# Fitting an antibody to the charged surface of NapD

The binding site on NapD, a chaperone from Gammaproteobacteria, posed a mixed chemical problem: glutamates and lysines lay beside nonpolar side chains and exposed backbone. An antibody Fv had to cover the greasy patches while compensating polar groups for the water they lost.

Target sequence: MSLPEAHISSLLVQVSPEHLSQTQELILEFKEAEIYGVSEVGKIVVVLETQTEGFISDIIGKISDMPGVLGATMVYHQIDSEPTESAESTNLPPYKKECVSEEQV

Starting Fv: VH: EVQLVESGGGLVQPDGSLRLSCAVSGYTDFEYRVLNWIRQTPGKGLEWVASVQPFDDTRYNPSVKGRITISRDGSKNTFYLQMNSLRAEDTAVYYCAKTEKLRGSHPFDVWGQGTLVTVSS VL: DIQLTQSPSSLSASVGDRVTITCRASKSLRSFFGNYLNWYQQKPGRAPKLLIYAASNLHSGVPSRFSGSGSGTHFTLTISSLQPEDFATYYCQQGRYDPYTFGQGTKVEIK

Here is the predicted structure of the unmutated complex.
């Protein structure tokens, strides 16, 4: 059964610089996750959209277990109690940046 | 380059069992990757069957839950579809496919060539 | 389950024609990250090939004559100038809700 609410969370992921590219690829394997910011010193801003708060904790734990990840911390959490069925209700969090793939260019 | 190769298809009797394999090459960190089975019939078209998620979480189409199990073996870079209690409606070409990590959709970007499963007496 | 209905189910067109295929979803596919609607091309005897992801983004290696648009529940795939190699069946697919679902397909025949 799906819940009527959506959880929007932002994570700050710290990773060793040599694992930065790998970690981005692995984070994006989570269907709930998108990358909104990356720094060359190993900080990744990840935004999650989940159906329950429990999925957030599970994903944080899994990201923390990835090679080279020093930590993953939720820095923002918003609950949308009436998730939209239409296009006009979607908002981006304040952390949004064009990021992903810079090191691939 | 990621490549996926299915095997294990064939003819099986109703209520029988069959295990499909998908050998994956060109993919590192296999245990974290999302891998999928999708099947196709002339009458029903394309149907997503199951996915293995990072750290071996699994997701299933409700139409097959309880009869079909997806799993993976990181030591062999292979994942599997175990199908039990097979019915005529399970006759299809089965594809394995990877999820692409493109923002905003996670499509299926690389597919195997398919393996045919036929359920008939 | 989210139903995706494609229109038309089939069409015949000449080389050079503009072709438009629509996909209607029974529930909005828009999420916080955008629209979870993808388009695939499938030729006989072959696996599907990704064309468009997230409603409007052209996948790498796909000719620029293909484009996608729409949001929410209504989406279109357009082939601006049909070529002989575009004879195929086209599918839309949603990735927002479990189970992931595909449209019934649109067969494009070249006259």
């Amino acid at each position: 059964m799906s819940l009527p609410e959506a959880h929007i969370s932002s994570l700050l992921v710290q990773v060793s610089p040599e694992h930065l590219s790998q970690t981005q690829e692995l984070i994006l394997e989570f269907k709930e996750a998108e990358i909104y910011g990356v720094s060359e010193v190993g900080k990744i801003v990840v935004v999650l959209e989940t159906q329950t708060e429990g999925f957030i904790s599970d994903i944080i734990g899994k990201i923390s277990d990835m090679p080279g990840v020093l930590g993953a911390t939720m820095v923002y959490h918003q609950i949308d109690s009436e998730p939209t069925e239409s296009a006009e209700s979607t908002n981006l969090p304040p952390y949004k940046k064009e990021c992903v793939s810079e090191e691939q260019v | 380059e990621v490549q996926l190769v299915e095997s294990g298809g064939g003819l099986v009797q109703p209520d029988g069992s069959l295990r499909l394999s998908c050998a994956v090459s060109g993919y590192t960190d296999f245990e974290y990757r999302v891998l999928n089975w999708i099947r196709q019939t002339p009458g029903k078209g394309l149907e997503w069957v199951a996915s293995v998620q990072p750290f071996d979480d699994t997701r299933y189409n409700p139409s097959v839950k309880g009869r079909i199990t997806i799993s993976r073996d990181g030591s062999k870079n292979t994942f599997y579809l175990q199908m039990n209690s097979l019915r005529a409606e399970d006759t299809a070409v089965y594809y394995c496919a990877k999820t692409e990590k493109l923002r905003g959709s996670h499509p299926f970007d690389v597919w195997g060539q398919g393996t045919l499963v036929t359920v008939s007496s | 389950d989210i139903q995706l209905t494609q229109s038309p189910s089939s069409l015949s067109a000449s080389v050079g024609d503009r072709v438009t295929i629509t996909c209607r979803a029974s529930k909005s596919l828009r999420s916080f990250f955008g629209n979870y609607l993808n388009w695939y091309q499938q030729k006989p005897g072959r696996a599907p090939k990704l064309l468009i992801y997230a409603a409007s983004n052209l996948h790498s290696g796909v000719p620029s004559r293909f484009s996608g648009s729409g949001s929410g529940t209504h989406f279109t795939l357009t082939i601006s100038s049909l070529q002989p190699e575009d004879f195929a069946t086209y599918y839309c697919q949603q990735g927002r809700y479990d189970p992931y679902t595909f449209g019934q397909g649109t067969k494009v025949e070249i006259k």

The structures and binding outcomes described here came from computational prediction, not from measurement. Residues were numbered sequentially along each chain, without an antibody numbering scheme. Each step tested one or two swaps against the reference, the best design up to that point.

## The light-chain CDR1 and the acidic helix

Step 1, light-chain Phe33Trp, was predicted to impair binding severely. The phenylalanine had rested against target strand residues Ala33, Glu34, Tyr36, Val47, Leu48 and Glu49, whereas the variant could not be placed reliably. The larger indole may not have fitted that surface, and the starting design remained the reference.

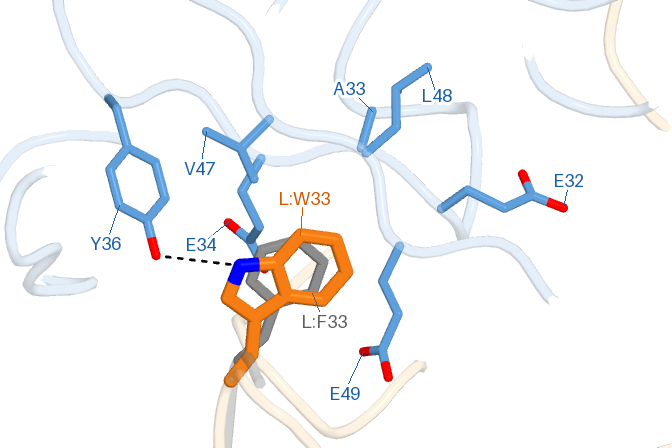
Light-chain Phe33Trp is shown with the old side chain in gray, the new one in orange, and target residues including Glu34, Tyr36, Val47 and Glu49 in blue. Here and below, any dashes link polar atoms that lie close in one sampled model; the discussion ignores those that don't recur across predictions.

In step 2, heavy-chain Arg33Ser/light-chain Ser31Glu was predicted to diminish binding greatly. The arginine had formed salt bridges with target Glu25 and Glu29, and the light-chain serine had hydrogen-bonded to target Glu49. No dependable complex emerged. Either removing a positive charge from the acidic helix or bringing a carboxylate toward target Glu49 could have been responsible.

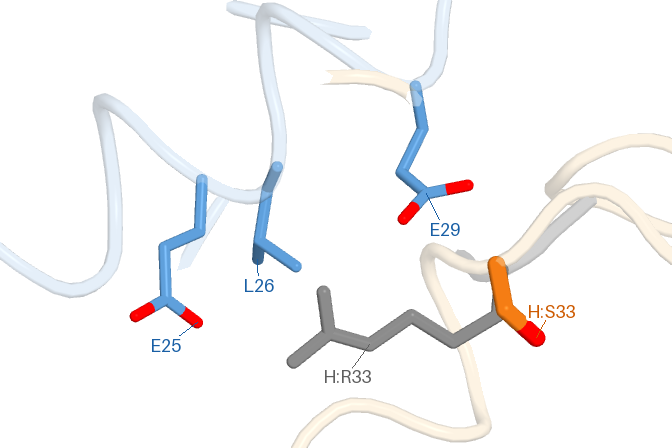
Heavy-chain Arg33Ser is overlaid on the earlier design's pose beside target Glu25, Leu26 and Glu29.

## The loops around target Lys31, Glu34 and Lys62

The step 3 variant, heavy-chain Gly104Pro/light-chain Asp98Glu, was predicted to bind far worse. The glycine backbone had hydrogen-bonded to target Glu34, while the aspartate had only grazed target Lys31. Proline restricts the backbone and lacks an amide hydrogen, so it might have disrupted the loop, but the uncertain pose and paired swaps left the cause open.

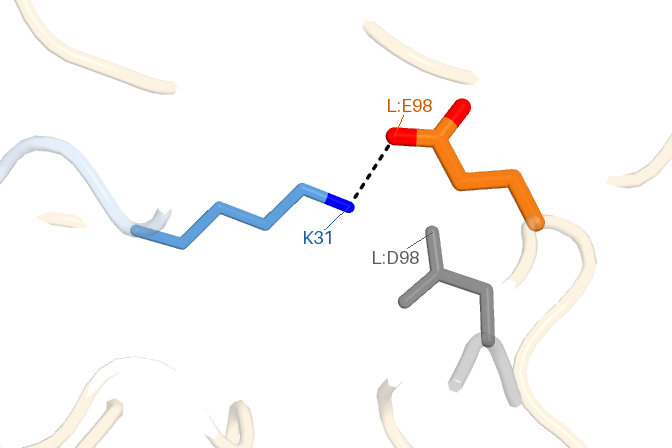
Light-chain Asp98Glu is shown beside target Lys31.

Heavy-chain Asp57Trp/His106Thr, in step 4, was predicted to be deleterious. The aspartate had made a salt bridge with target Lys62, although it also lay near the like-charged target Asp58. The histidine had leaned against target Lys31. Losing the ion pair or the ring could have mattered, but the variant gave no trustworthy arrangement to inspect.

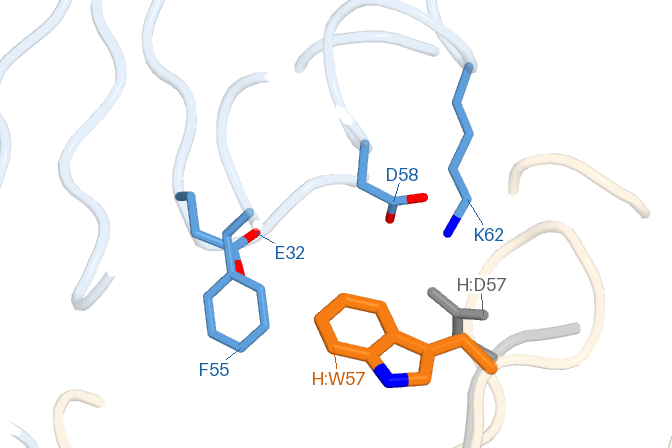
Heavy-chain Asp57Trp is superimposed on the earlier design's pose near target Glu32, Phe55, Asp58 and Lys62.

## The CDR1 loops of both chains

Step 5 introduced light-chain Arg30Lys, which was predicted to be neutral. Arginine had touched and hydrogen-bonded to target Thr90, whereas lysine merely brushed target Thr84 and Ser86. The contact with this target loop apparently contributed little. The starting design was still the reference.

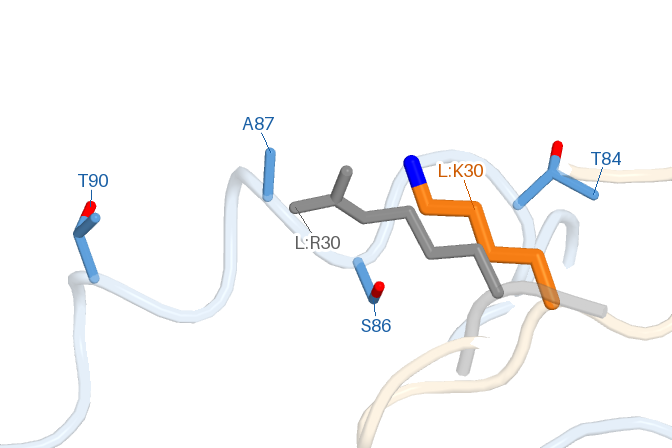
Light-chain Arg30Lys appears with target Thr84, Ser86, Ala87 and Thr90.

In step 6, heavy-chain Asp29Tyr/light-chain Tyr100Leu was predicted to boost binding greatly. The aspartate had contacted target Gln22 and Leu26, with a hydrogen bond to the glutamine. Tyrosine lacked that bond in this model but covered both residues and reached target Pro67. Light-chain position 100 only skimmed target Lys31 before and after. Elsewhere, heavy-chain Phe55 gained contact with target Met66, and heavy-chain Arg103 lost a hydrogen bond to the backbone of target Ile35.

An aromatic ring plausibly suited the leucine and proline better than a carboxylate did, although the swaps were not tested separately. Both were carried into the new reference.

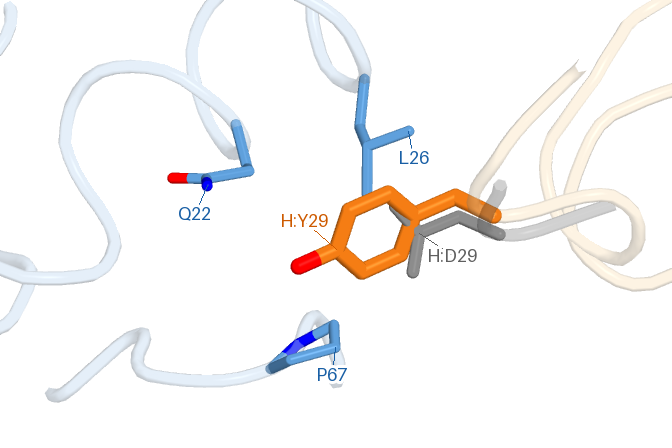
Heavy-chain Asp29Tyr is shown with target Gln22, Leu26 and Pro67.

## The heavy chain at the end of the acidic helix

Heavy-chain Arg59Tyr, step 7, was predicted to leave binding about the same. Arginine had paired with target Glu32 while lying close to the positive target Lys31, so attraction and repulsion may have offset each other. The new tyrosine made no persistent target contact, and heavy-chain Tyr29 gained a hydrogen bond to target Gln22. The swap was not kept.

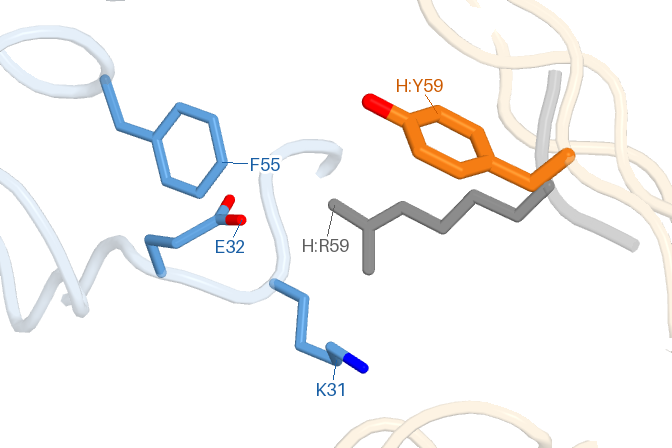
Heavy-chain Arg59Tyr is drawn near target Lys31, Glu32 and Phe55.

Step 8, heavy-chain His106Phe, was predicted to improve binding. Histidine had touched target Lys31 and hydrogen-bonded to the backbone of target Leu28. Phenylalanine gave up that bond and lay against target Glu29 as well as Lys31, while heavy-chain Lys101 gained a hydrogen bond to the target Lys31 backbone. Glutamate and lysine carry their charges on hydrocarbon stems, which probably offered the ring a suitable surface. This variant became the reference.

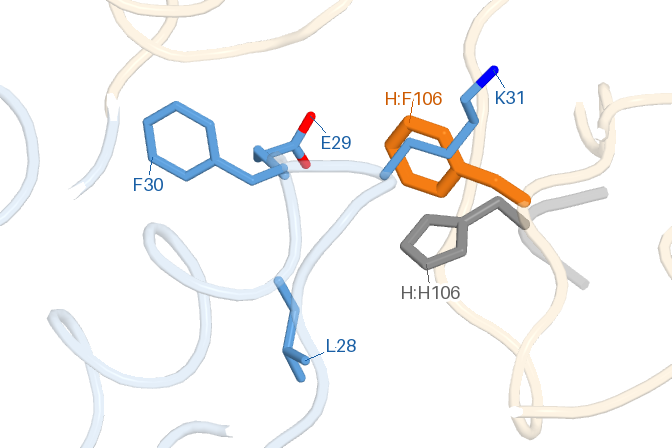
Heavy-chain His106Phe appears beside target Leu28, Glu29, Phe30 and Lys31.

## The heavy-chain CDR1 and light-chain CDR3

With heavy-chain Tyr29Asp/light-chain Gly95Ser, the step 9 design was predicted to bind much worse. In the reference, the tyrosine had hydrogen-bonded to target Gln22 and covered both it and Leu26; aspartate scarcely reached the glutamine. The glycine's backbone hydrogen bond to target Lys31 gave way to a glancing contact, and heavy-chain Tyr27 lost its bond to target Glu29. New contacts of heavy-chain Phe106 with target Phe30 and light-chain Phe33 with target Ala33 apparently could not compensate.

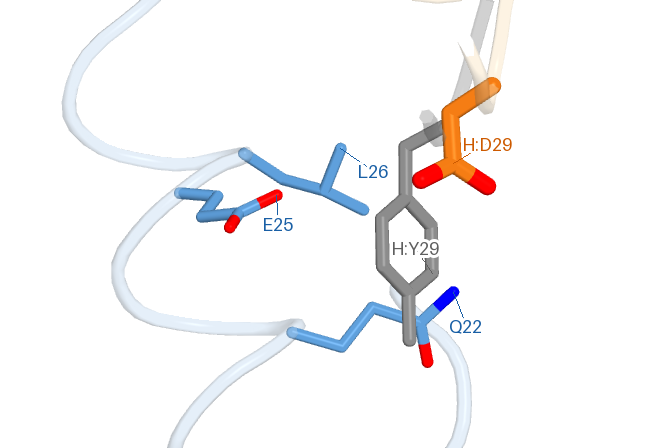
Heavy-chain Tyr29Asp is shown near target Gln22, Glu25 and Leu26.

Step 10 combined heavy-chain Tyr27Arg/light-chain Asp98Asn and was predicted to be strongly deleterious. The tyrosine had hydrogen-bonded to target Glu29, and in this reference the aspartate formed a salt bridge with target Lys31. The variant had no reliable placement. Neutral asparagine could not have preserved the ion pair, and arginine may have had the wrong shape despite its complementary charge.

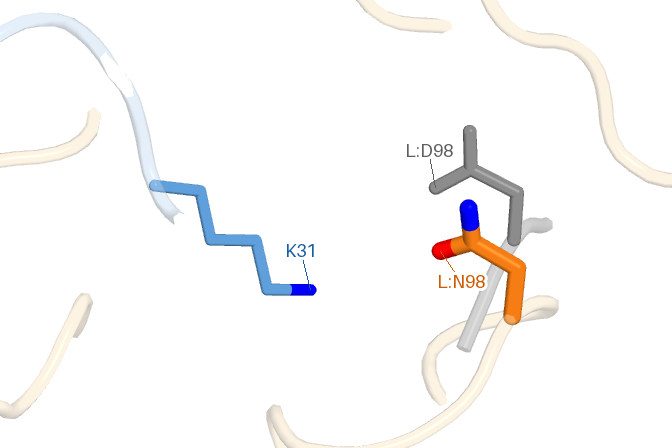
Light-chain Asp98Asn is drawn with target Lys31.

Heavy-chain Tyr29Asp/Arg33His, in step 11, was predicted to impair binding sharply. The tyrosine had covered target Gln22 and Leu26, and the arginine had bridged target Glu25 and Glu29. The new contacts could not be established. Because histidine is shorter and mostly uncharged at neutral pH, the pair probably left a more negative loop facing an acidic helix.

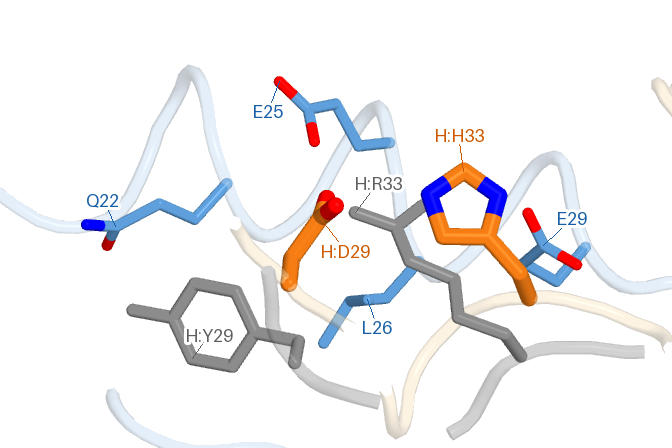
Heavy-chain Tyr29Asp/Arg33His is overlaid on the earlier design's pose with target Gln22, Glu25, Leu26 and Glu29.

In step 12, light-chain Gly95Asp was predicted to have little effect on binding. The backbone hydrogen bond to target Lys31 survived, and light-chain Arg30 gained one to the backbone of target Thr84. Glycine therefore seemed dispensable here, which cast more suspicion on the heavy-chain swap in step 9, though serine need not behave like aspartate. The step 8 design remained the reference.

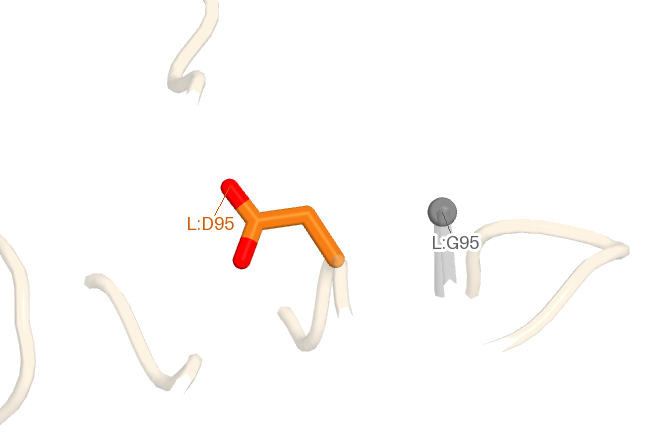
Light-chain Gly95Asp is shown with no target residue close enough to be drawn.

## The target strands and their neighbours

Step 13, heavy-chain Tyr29Asn/light-chain Phe32Met, was predicted to diminish binding substantially. Asparagine retained the tyrosine's contacts with target Gln22 and Leu26. Methionine kept the backbone bond to target Glu49 and the packing against target Ile8, Val47, Glu49 and Leu92, losing only Ser89. Heavy-chain Tyr27 lost its bond to target Glu29, while light-chain Phe33 reached target Ala33 and light-chain Tyr36 bonded to the target Lys31 backbone. These modest changes did not explain so large a decline, although broad, rigid rings may have fitted more snugly than their replacements.

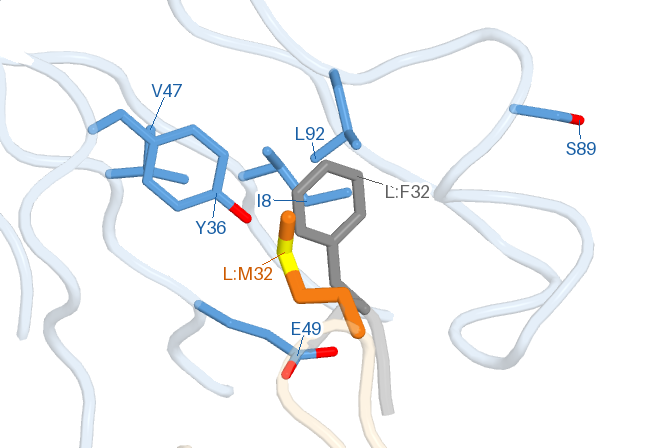
Light-chain Phe32Met appears among target Ile8, Tyr36, Val47, Glu49, Ser89 and Leu92.

The step 14 variant, heavy-chain Lys101Arg/light-chain Ser31His, was predicted to bind far worse. Lysine had hydrogen-bonded to the backbone of target Phe30, Lys31 and Ala33. Arginine lost the Lys31 bond but added a salt bridge to target Glu34. Histidine kept the serine's hydrogen bond to target Glu49 and also pressed against that residue.

Nearby, heavy-chain Gly104 lost its backbone bond to target Glu34, heavy-chain Phe106 left target Glu29, and light-chain Phe33 traded target Glu49 for Ala33. One or both bulkier side chains may have displaced their neighbours.

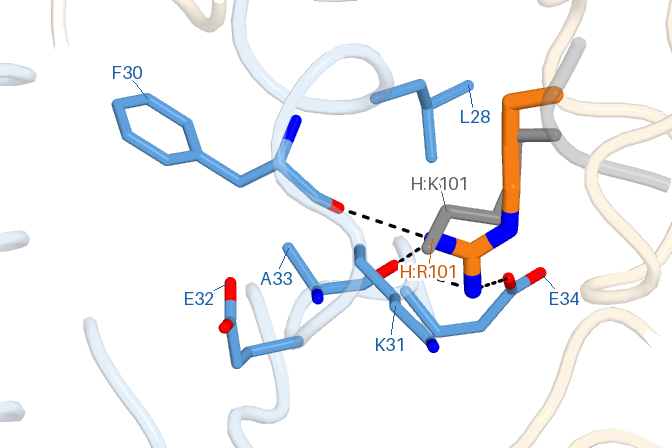
Heavy-chain Lys101Arg is shown with target Leu28 and the target stretch from Phe30 to Glu34.

## The heavy chain across the target helices

In step 15, heavy-chain Arg33Lys/Arg59Tyr was predicted to be highly deleterious. Lysine kept the salt bridge to target Glu25 and still touched target Glu29, but no longer paired with its charge. Heavy-chain Tyr27 also lost its bond to that glutamate. Heavy-chain position 59 had no lasting contact before or after, and its swap had appeared neutral in an earlier reference. The likelier cause was thus Arg33Lys, perhaps because a compact ammonium group could not span the carboxylates as guanidinium had.

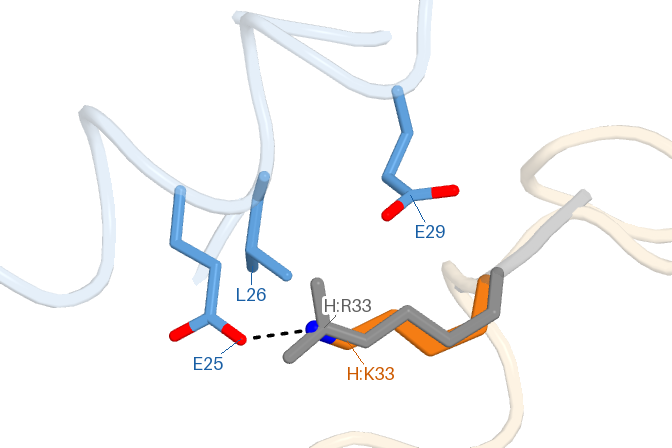
Heavy-chain Arg33Lys is drawn beside target Glu25, Leu26 and Glu29.

Heavy-chain Phe55Gln, step 16, was predicted to be roughly neutral. Phenylalanine had lain across target Lys62, Asp65 and Met66; glutamine touched only the lysine and hydrogen-bonded to its backbone. Heavy-chain Tyr32 picked up target Met66, and heavy-chain Leu102 and Arg103 reached target Glu98, possibly making up the difference. The bond from heavy-chain Tyr27 to target Glu29 disappeared here too, so its loss alone was unlikely to explain the earlier declines. The swap was not retained.

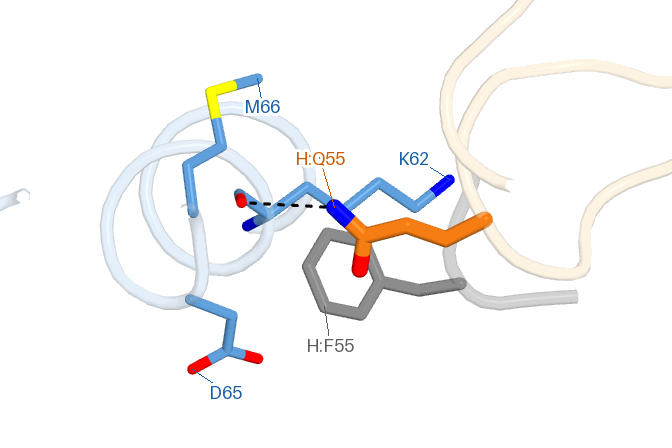
Heavy-chain Phe55Gln appears with target Lys62, Asp65 and Met66.

## The whole interface

The best design overall came from step 8 and carried heavy-chain Asp29Tyr/His106Phe with light-chain Tyr100Leu. It was predicted to bind far better than the start, and its interface was modelled with confidence.

Final Fv: VH: EVQLVESGGGLVQPDGSLRLSCAVSGYTYFEYRVLNWIRQTPGKGLEWVASVQPFDDTRYNPSVKGRITISRDGSKNTFYLQMNSLRAEDTAVYYCAKTEKLRGSFPFDVWGQGTLVTVSS VL: DIQLTQSPSSLSASVGDRVTITCRASKSLRSFFGNYLNWYQQKPGRAPKLLIYAASNLHSGVPSRFSGSGSGTHFTLTISSLQPEDFATYYCQQGRYDPLTFGQGTKVEIK

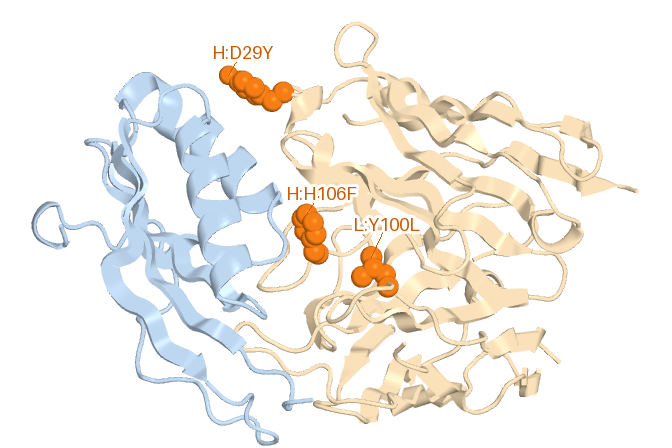
The whole final complex is shown with the target in pale blue, the binder in pale orange, and side chains that differ from the start as orange spheres.

Along the target's acidic helix, the predictions favored arginine at heavy-chain position 33 to pair with Glu25 and Glu29, and phenylalanine at heavy-chain 106 against target Glu29 and Lys31. On the target strands they favored phenylalanine over tryptophan at light-chain 33.

Other preferences rested on paired swaps and were less certain. These included aromatic cover from heavy-chain Tyr29 over target Leu26 and from light-chain Phe32 over target Ile8 and Val47. The favored designs also kept heavy-chain Lys101 against the target backbone, heavy-chain Tyr27 and Gly104 at target Glu29 and Glu34, and a small polar light-chain Ser31 at target Glu49. Aspartates at heavy-chain 57 and light-chain 98 met target Lys62 and Lys31.

Heavy-chain positions 55 and 59 and light-chain positions 30 and 95 each tolerated a swap. Elsewhere, the predictions argued against enlarging closely fitted residues, stripping away aromatic cover, and bringing negative charge toward the target's glutamates. Even exchanging arginine and lysine appeared risky where their shape mattered along with their charge.